The target was the nickel uptake substrate-specific transmembrane region from Maioricimonas rarisocia.

Target sequence: MRYRTMRSVCFSLLSGGLLAAALGCGGSEGPERADIYGTMTYEGKPVAYAQLQYTPDADQGHSGPQTLLYVRDGHFDSKGKGPTIGPHVLKVYAYDGVSTELEPEGKMLMPEYVETVDIEEGRYEIDYTFPRESNG

Starting minibinder sequence: DFRTQMSEIVYLAEQDPTVESLDRYLDRLEALFAAMPAEESKELFPYQDIVFSLAFRAEARAAAA

Here is the predicted structure of the unmutated complex.
């Protein structure tokens, strides 16, 4: 799917019951989800492989499934299957992509990064720039 | 019982950790989390973590090939 035309042709999806099903109405397939995309860099270079792990923050009253997004060559796109709306704990595991038999993802670029985030509804871009402090 | 169902899914994922099969197992885990009470989900995230780790490793292996 070519993304730059989505804004001008969003109505190419047919209306009525098909449109409601195509847009993923709340409650039909579980909780409402964000649709996030963006980039990840480490020391100014695209991260070859990474995980973005979003865990609902139960201590703030959010529940539901975790979401795993893969970063490849500095890019990720949840394609409508992003984290649920609400507070999450984000964990990031980033790798250099220099594969060996024992480490197909390569070596870790940094320690596990942890951040508390609030996931808002809609489709929007998030760009992760590393290294940075998990807290501060 | 959600714990039992999740334990069975993790067992199956460990026996057949391909990109396609792990995607299906993750879908099954997601459905279980969507159906369970909030107080149970926190204790059961480790089961999803195991399958996430298998899925990440499988994706990296496939990309390296």
């Amino acid at each position: 799917m070519r993304y730059r035309t989505m804004r001008s042709v969003c109505f190419s999806l047919l209306s009525g019951g098909l449109l409601a099903a195509a847009l993923g109405c709340g409650g039909s397939e579980g909780p409402e989800r964000a649709d996030i995309y963006g980039t990840m860099t480490y020391e100014g270079k695209p991260v070859a492989y990474a995980q973005l792990q979003y865990t609902p923050d139960a201590d703030q009253g959010h529940s539901g499934p975790q979401t795993l997004l893969y970063v490849r060559d500095g890019h990720f796109d949840s394609k409508g299957k992003g984290p649920t709306i609400g507070p999450h704990v984000l964990k990031v595991y980033a790798y250099d992509g220099v594969s060996t038999e024992l480490e197909p993802e390569g070596k870790m670029l940094m320690p596990e990064y942890v951040e508390t985030v609030d996931i808002e509804e809609g489709r929007y871009e998030i760009d992760y720039t590393f290294p940075r402090e998990s807290n501060g | 019982d959600f714990r039992t169902q999740m334990s069975e899914i993790v067992y199956l994922a460990e026996q057949d950790p391909t990109v396609e099969s792990l995607d299906r197992y993750l879908d099954r885990l997601e459905a279980l989390f969507a159906a369970m009470p909030a107080e149970e989900s926190k204790e059961l995230f480790p089961y999803q973590d195991i399958v996430f780790s298998l899925a990440f490793r499988a994706e990296a292996r496939a990309a390296a090939a």

Every structure was computed, and every outcome came from comparing predictions rather than measurements.

Trial 1 made A64N in binder helix 3, where the alanine only grazed target Y49, S99 and P104. Once it was introduced, the predicted interaction remained about the same, and the starting design stayed the running best. The variant could not be placed reliably, so its contacts were unknown.

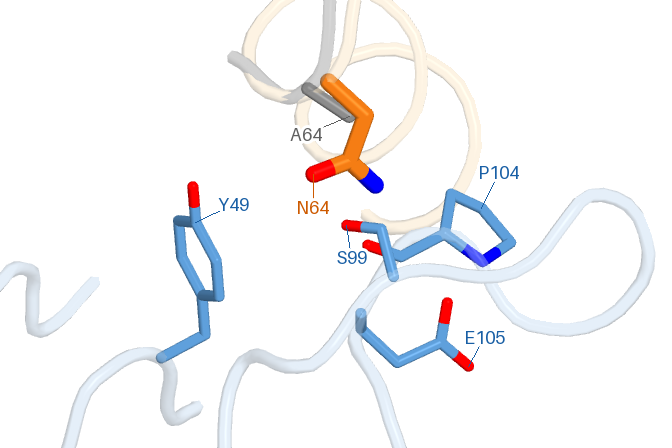
A64N, overlaid on the earlier pose, near target Y49, S99, P104 and E105, with the old side chain gray, the new one orange and target residues blue. The close-ups each come from a single predicted structure, whose polar contacts are dashed; the text goes by what most predictions agree on, which may be fewer bonds.

Trial 2 made F45Y in helix 3, where the phenylalanine lay against target T55, P56 and Q66. With F45Y in the sequence, predicted affinity was higher, and the mutation was kept. Tyrosine preserved that packing and added a hydrogen bond to the backbone of target G64, which binder F33 now also touched. The hydroxyl probably supplied a polar anchor without disturbing the ring's fit.

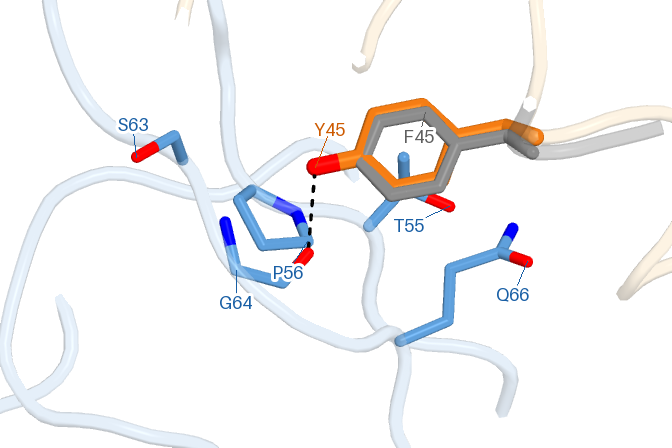
F45Y with target T55, P56, G64 and Q66.

Trial 3 tested F52L, replacing a helix 3 ring that rested on target Q53, Q66, T67 and L68. This mutation weakened predicted affinity and was dropped. Leucine lost T67 while keeping the other contacts, suggesting that the broader ring covered this surface better.

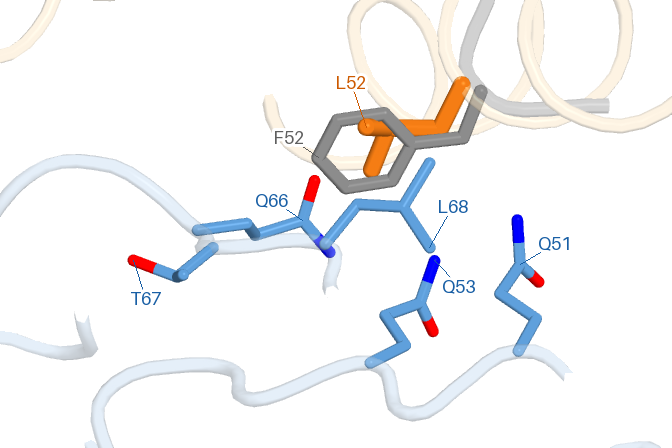
F52L with target Q53, Q66, T67 and L68.

Trial 4 made P37G at a binder loop position with no steady target contact. Introduced into the binder, it gave an improved predicted affinity and was carried forward. Glycine merely brushed target S63, but binder A38 now met target A58, while binder A55 lost its backbone hydrogen bond to target Y70. A more flexible loop may have let the start of helix 3 settle closer.

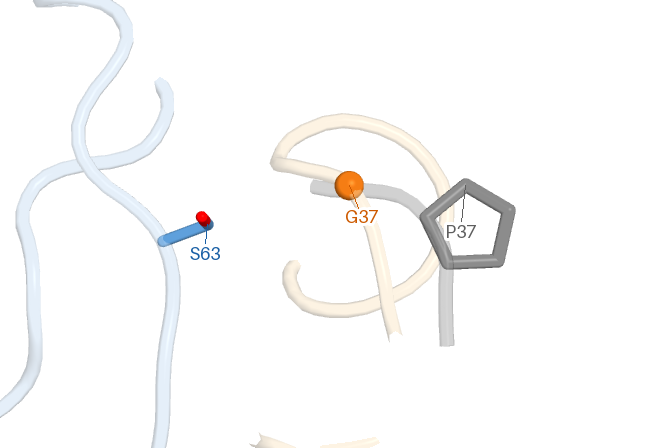
P37G near target S63.

Trial 5 made F33H in helix 2, where the phenylalanine covered target G64 and P65. What it produced was much weaker predicted binding, so F33 stayed. No dependable pose emerged, but a smaller, more polar ring plausibly suited the proline surface less well.

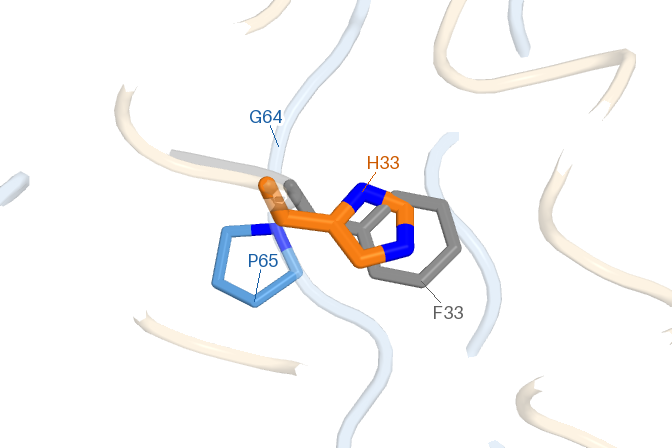
F33H with target G64 and P65.

Trial 6 tested A38W at the start of helix 3, where alanine nestled against target A58 and G61. As a result of A38W, predicted affinity was lost, and the mutation was discarded. Tryptophan contacted target S63 instead, probably being too large for the original niche. A hydrogen bond gained between binder D49 and target Q53 evidently did not compensate.

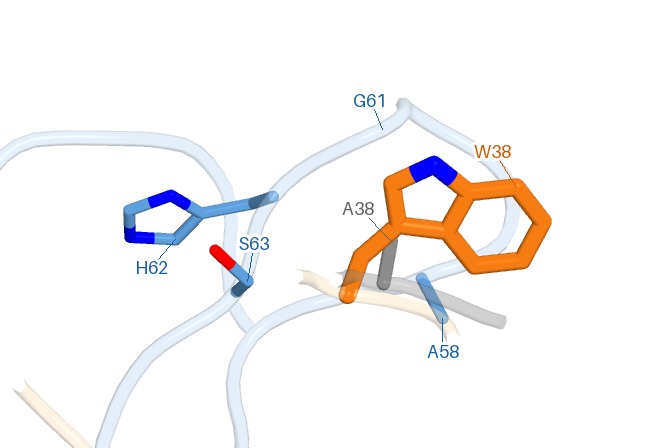
A38W with target A58, G61 and S63.

Trial 7 made E59R, reversing the charge of a helix 3 residue that leaned on target Y70. Once it was introduced, the predicted interaction strengthened greatly, giving a new running best. Arginine kept the packing and formed a hydrogen bond to Y70. That bond may have helped, although it was absent from a later model and may not explain so large a gain.

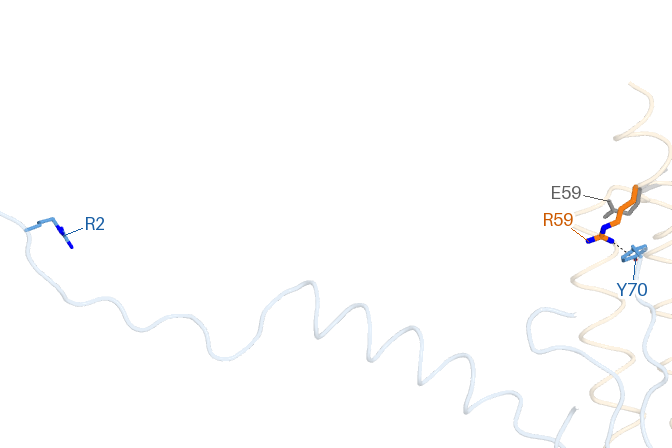
E59R with target R2 and Y70.

Trial 8 made R61V in helix 3, where the arginine touched target P104. With valine in the sequence, predicted affinity was lower, so R61 was retained. Valine still reached P104, but binder R57 no longer packed against target E105. A branched residue less suited to a helix may have shifted its neighbors.

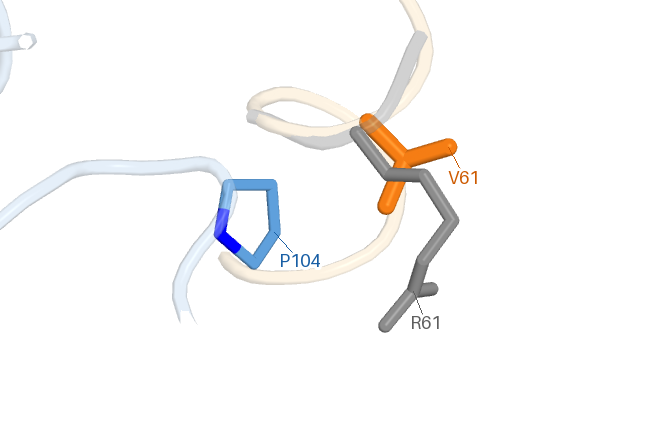
R61V beside target P104.

Trial 9 tested Y45T, removing the tyrosine that lay across target T55, P56 and Q66 and bonded to the G64 backbone. The mutation sharply weakened predicted affinity and was rejected. Threonine reached only Q66, and binder A38 lost target A58 and G61. A hydroxyl on so short a side chain apparently could not replace one carried on a ring.

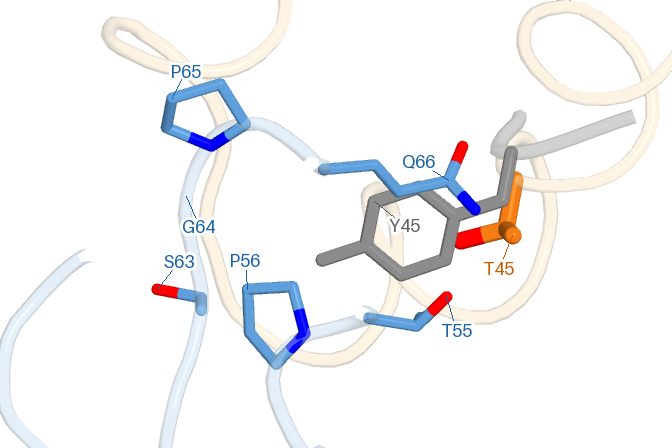
Y45T with target T55, P56, G64 and Q66.

Trial 10 combined M6V/D49S. Binder M6, in helix 1, had no steady target contact, whereas D49, in helix 3, hydrogen-bonded to target Q66. Introduced together, the mutations gave an improved predicted affinity, and both were kept. V6 remained off the interface, while S49 bonded to target Q53 and Q66 and added a backbone hydrogen bond to Q66. Binder F33 lost target G64, and binder R57 lost its packing against target E105 and a bond to the L102 backbone. The small serine may have fitted the glutamines better, but neither mutation was tested alone.

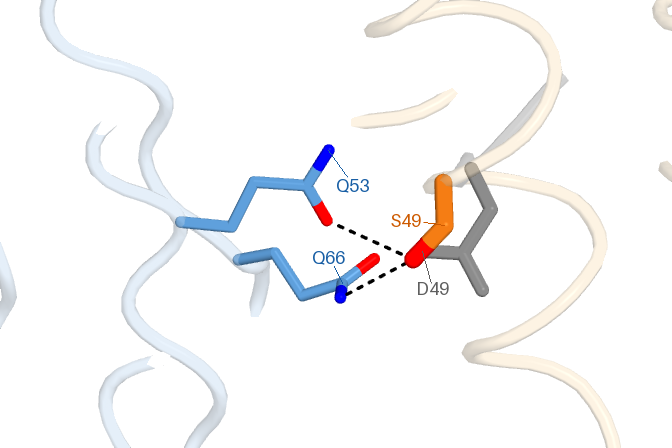
D49S with target Q53 and Q66.

Trial 11 made A34S in helix 2, where alanine skimmed target G64 and P65. What it produced was essentially unaltered predicted binding, and the running best stood. Serine only grazed P65, so its hydroxyl seemingly found no useful partner.

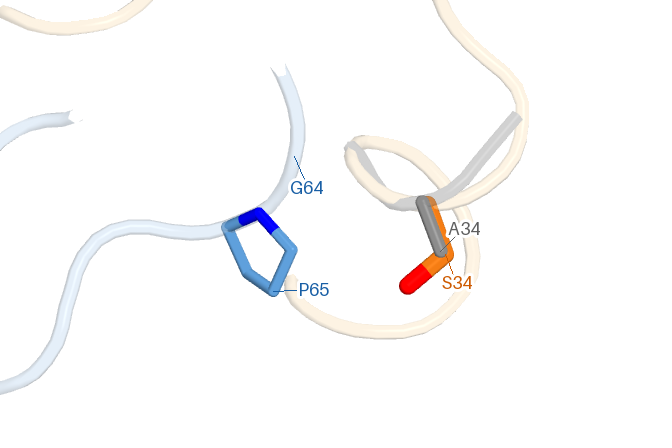
A34S near target G64 and P65.

Trial 12 tested A60Y in helix 3, where alanine sat against target P104 and E105. As a result, much predicted affinity was lost, and alanine stayed. Tyrosine kept those contacts, reached target Y49 and hydrogen-bonded to target S99 and the P104 backbone. However, binder R61 lost P104 and binder A63 lost Y49. The bulky ring probably wedged the helix end away despite its own added contacts.

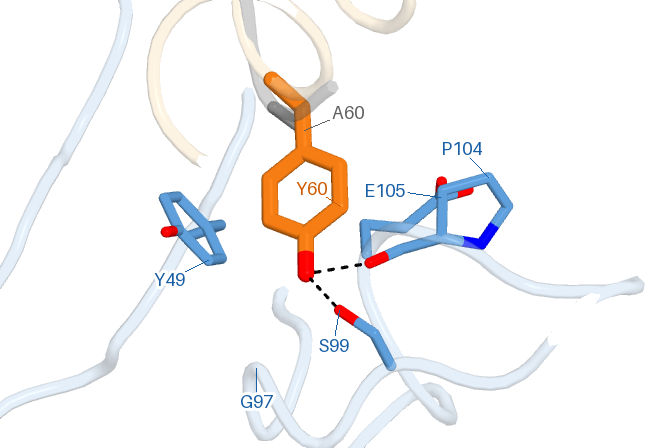
A60Y with target Y49, S99, P104 and E105.

Trial 13 made A31V at a helix 2 position lacking steady target contact. Once it was introduced, the predicted interaction persisted much as before, and the mutation was not kept. Valine found no steady partner either, which likely explained the indifference.

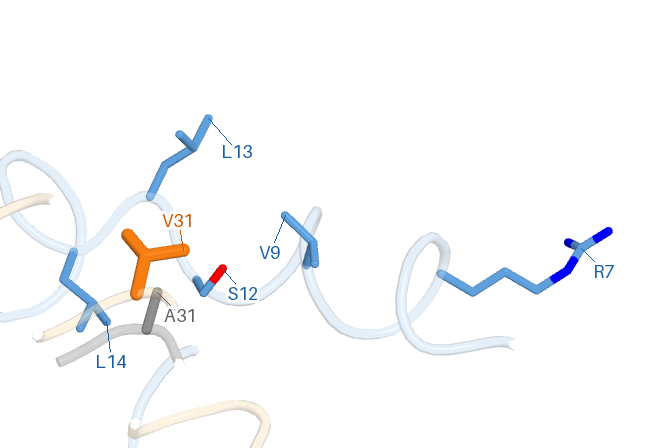
A31V with target R7, V9, S12, L13 and L14.

Trial 14 made A63L near the end of helix 3, where alanine contacted target Y49. With leucine in the sequence, predicted affinity was higher, and this became the running best. Leucine spanned target Y49 and R72, while Y49 also gained a backbone hydrogen bond with binder F56 and packing from binder A60. The longer nonpolar side chain probably filled spare room at the interface edge.

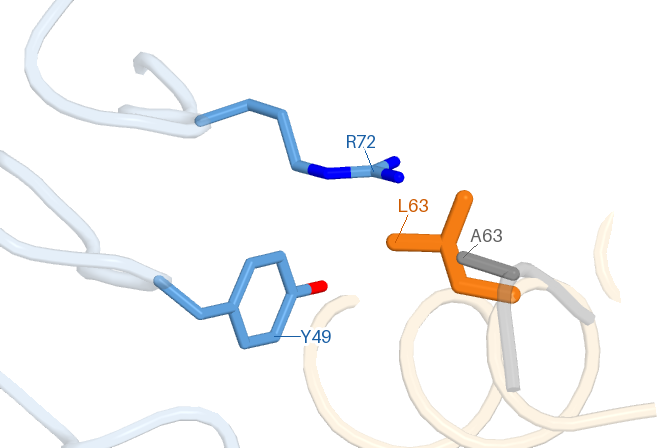
A63L with target Y49 and R72.

Trial 15 tested A38S at the alanine adjoining target A58 and G61. This mutation left predicted affinity about where it was and was not carried forward. Serine kept both contacts, suggesting that it was small enough to fit where tryptophan had not.

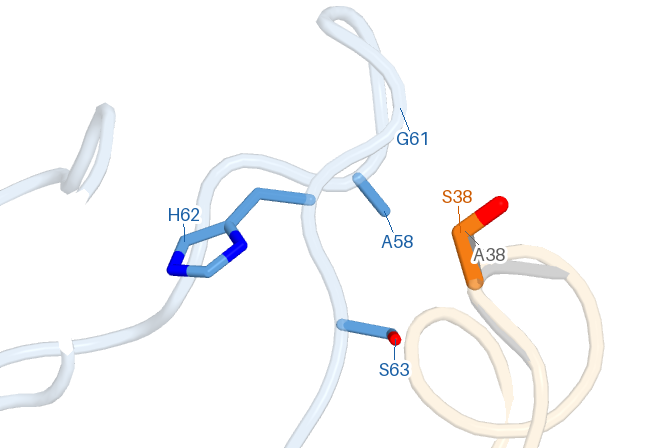
A38S near target A58 and G61, with the old binder overlaid on the new pose.

Trial 16 made Y45L, again replacing the tyrosine that engaged target T55, P56, Q66 and the G64 backbone. Introduced into the binder, it gave a severely compromised predicted affinity and was dropped. Leucine held only Q66, binder A38 lost target A58 and G61, and binder K42 lost its salt bridge to target D59. Binder E30 gained packing against target R33, and binder S41 bonded to the G64 backbone, but these apparently could not replace the ring's reach.

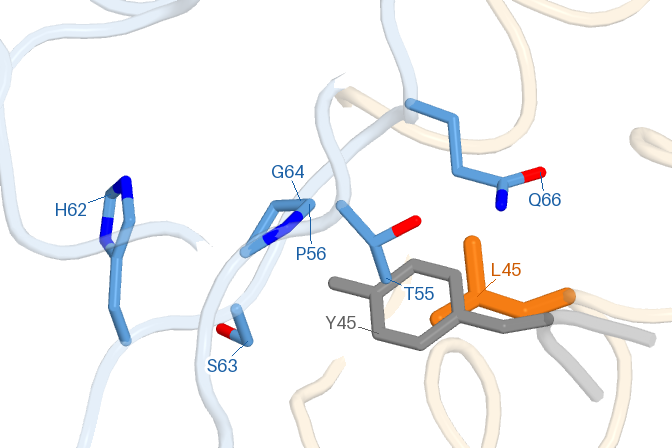
Y45L with target T55, P56, G64 and Q66.

The overall best design, from trial 14, carried M6V/P37G/F45Y/D49S/E59R/A63L. It had a confidently modelled interface and was predicted to bind far better than the start.

Final sequence: DFRTQVSEIVYLAEQDPTVESLDRYLDRLEALFAAMGAEESKELYPYQSIVFSLAFRARARALAA

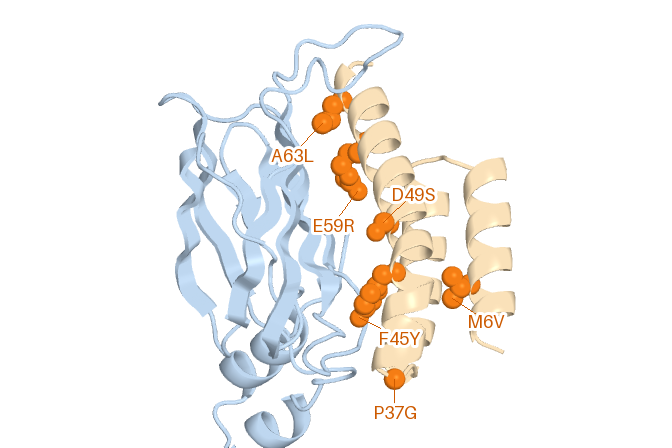
The final complex, with the target pale blue, the binder pale orange and side chains that differ from the start as orange spheres.

The predictions favored an interface carried mainly by binder helix 3 and anchored by aromatic rings: Y45 packed across target T55, P56 and Q66 and bonded to G64, F52 covered Q53 and Q66 through L68, and F33 of helix 2 lay on P65. They also favored arginine at binder position 59, leucine at 63, glycine at loop position 37 and, tested only alongside V6, serine at 49. Binder F56 packed broadly, and binder E30, K42 and R57 formed salt bridges with target R33, D59 and E105, although none of these was varied. Small side chains were preferred at binder positions 38 and 60. The predictions argued against bulky rings at those sites, nonaromatic replacements at 45 or 52, histidine at 33 and valine at 61.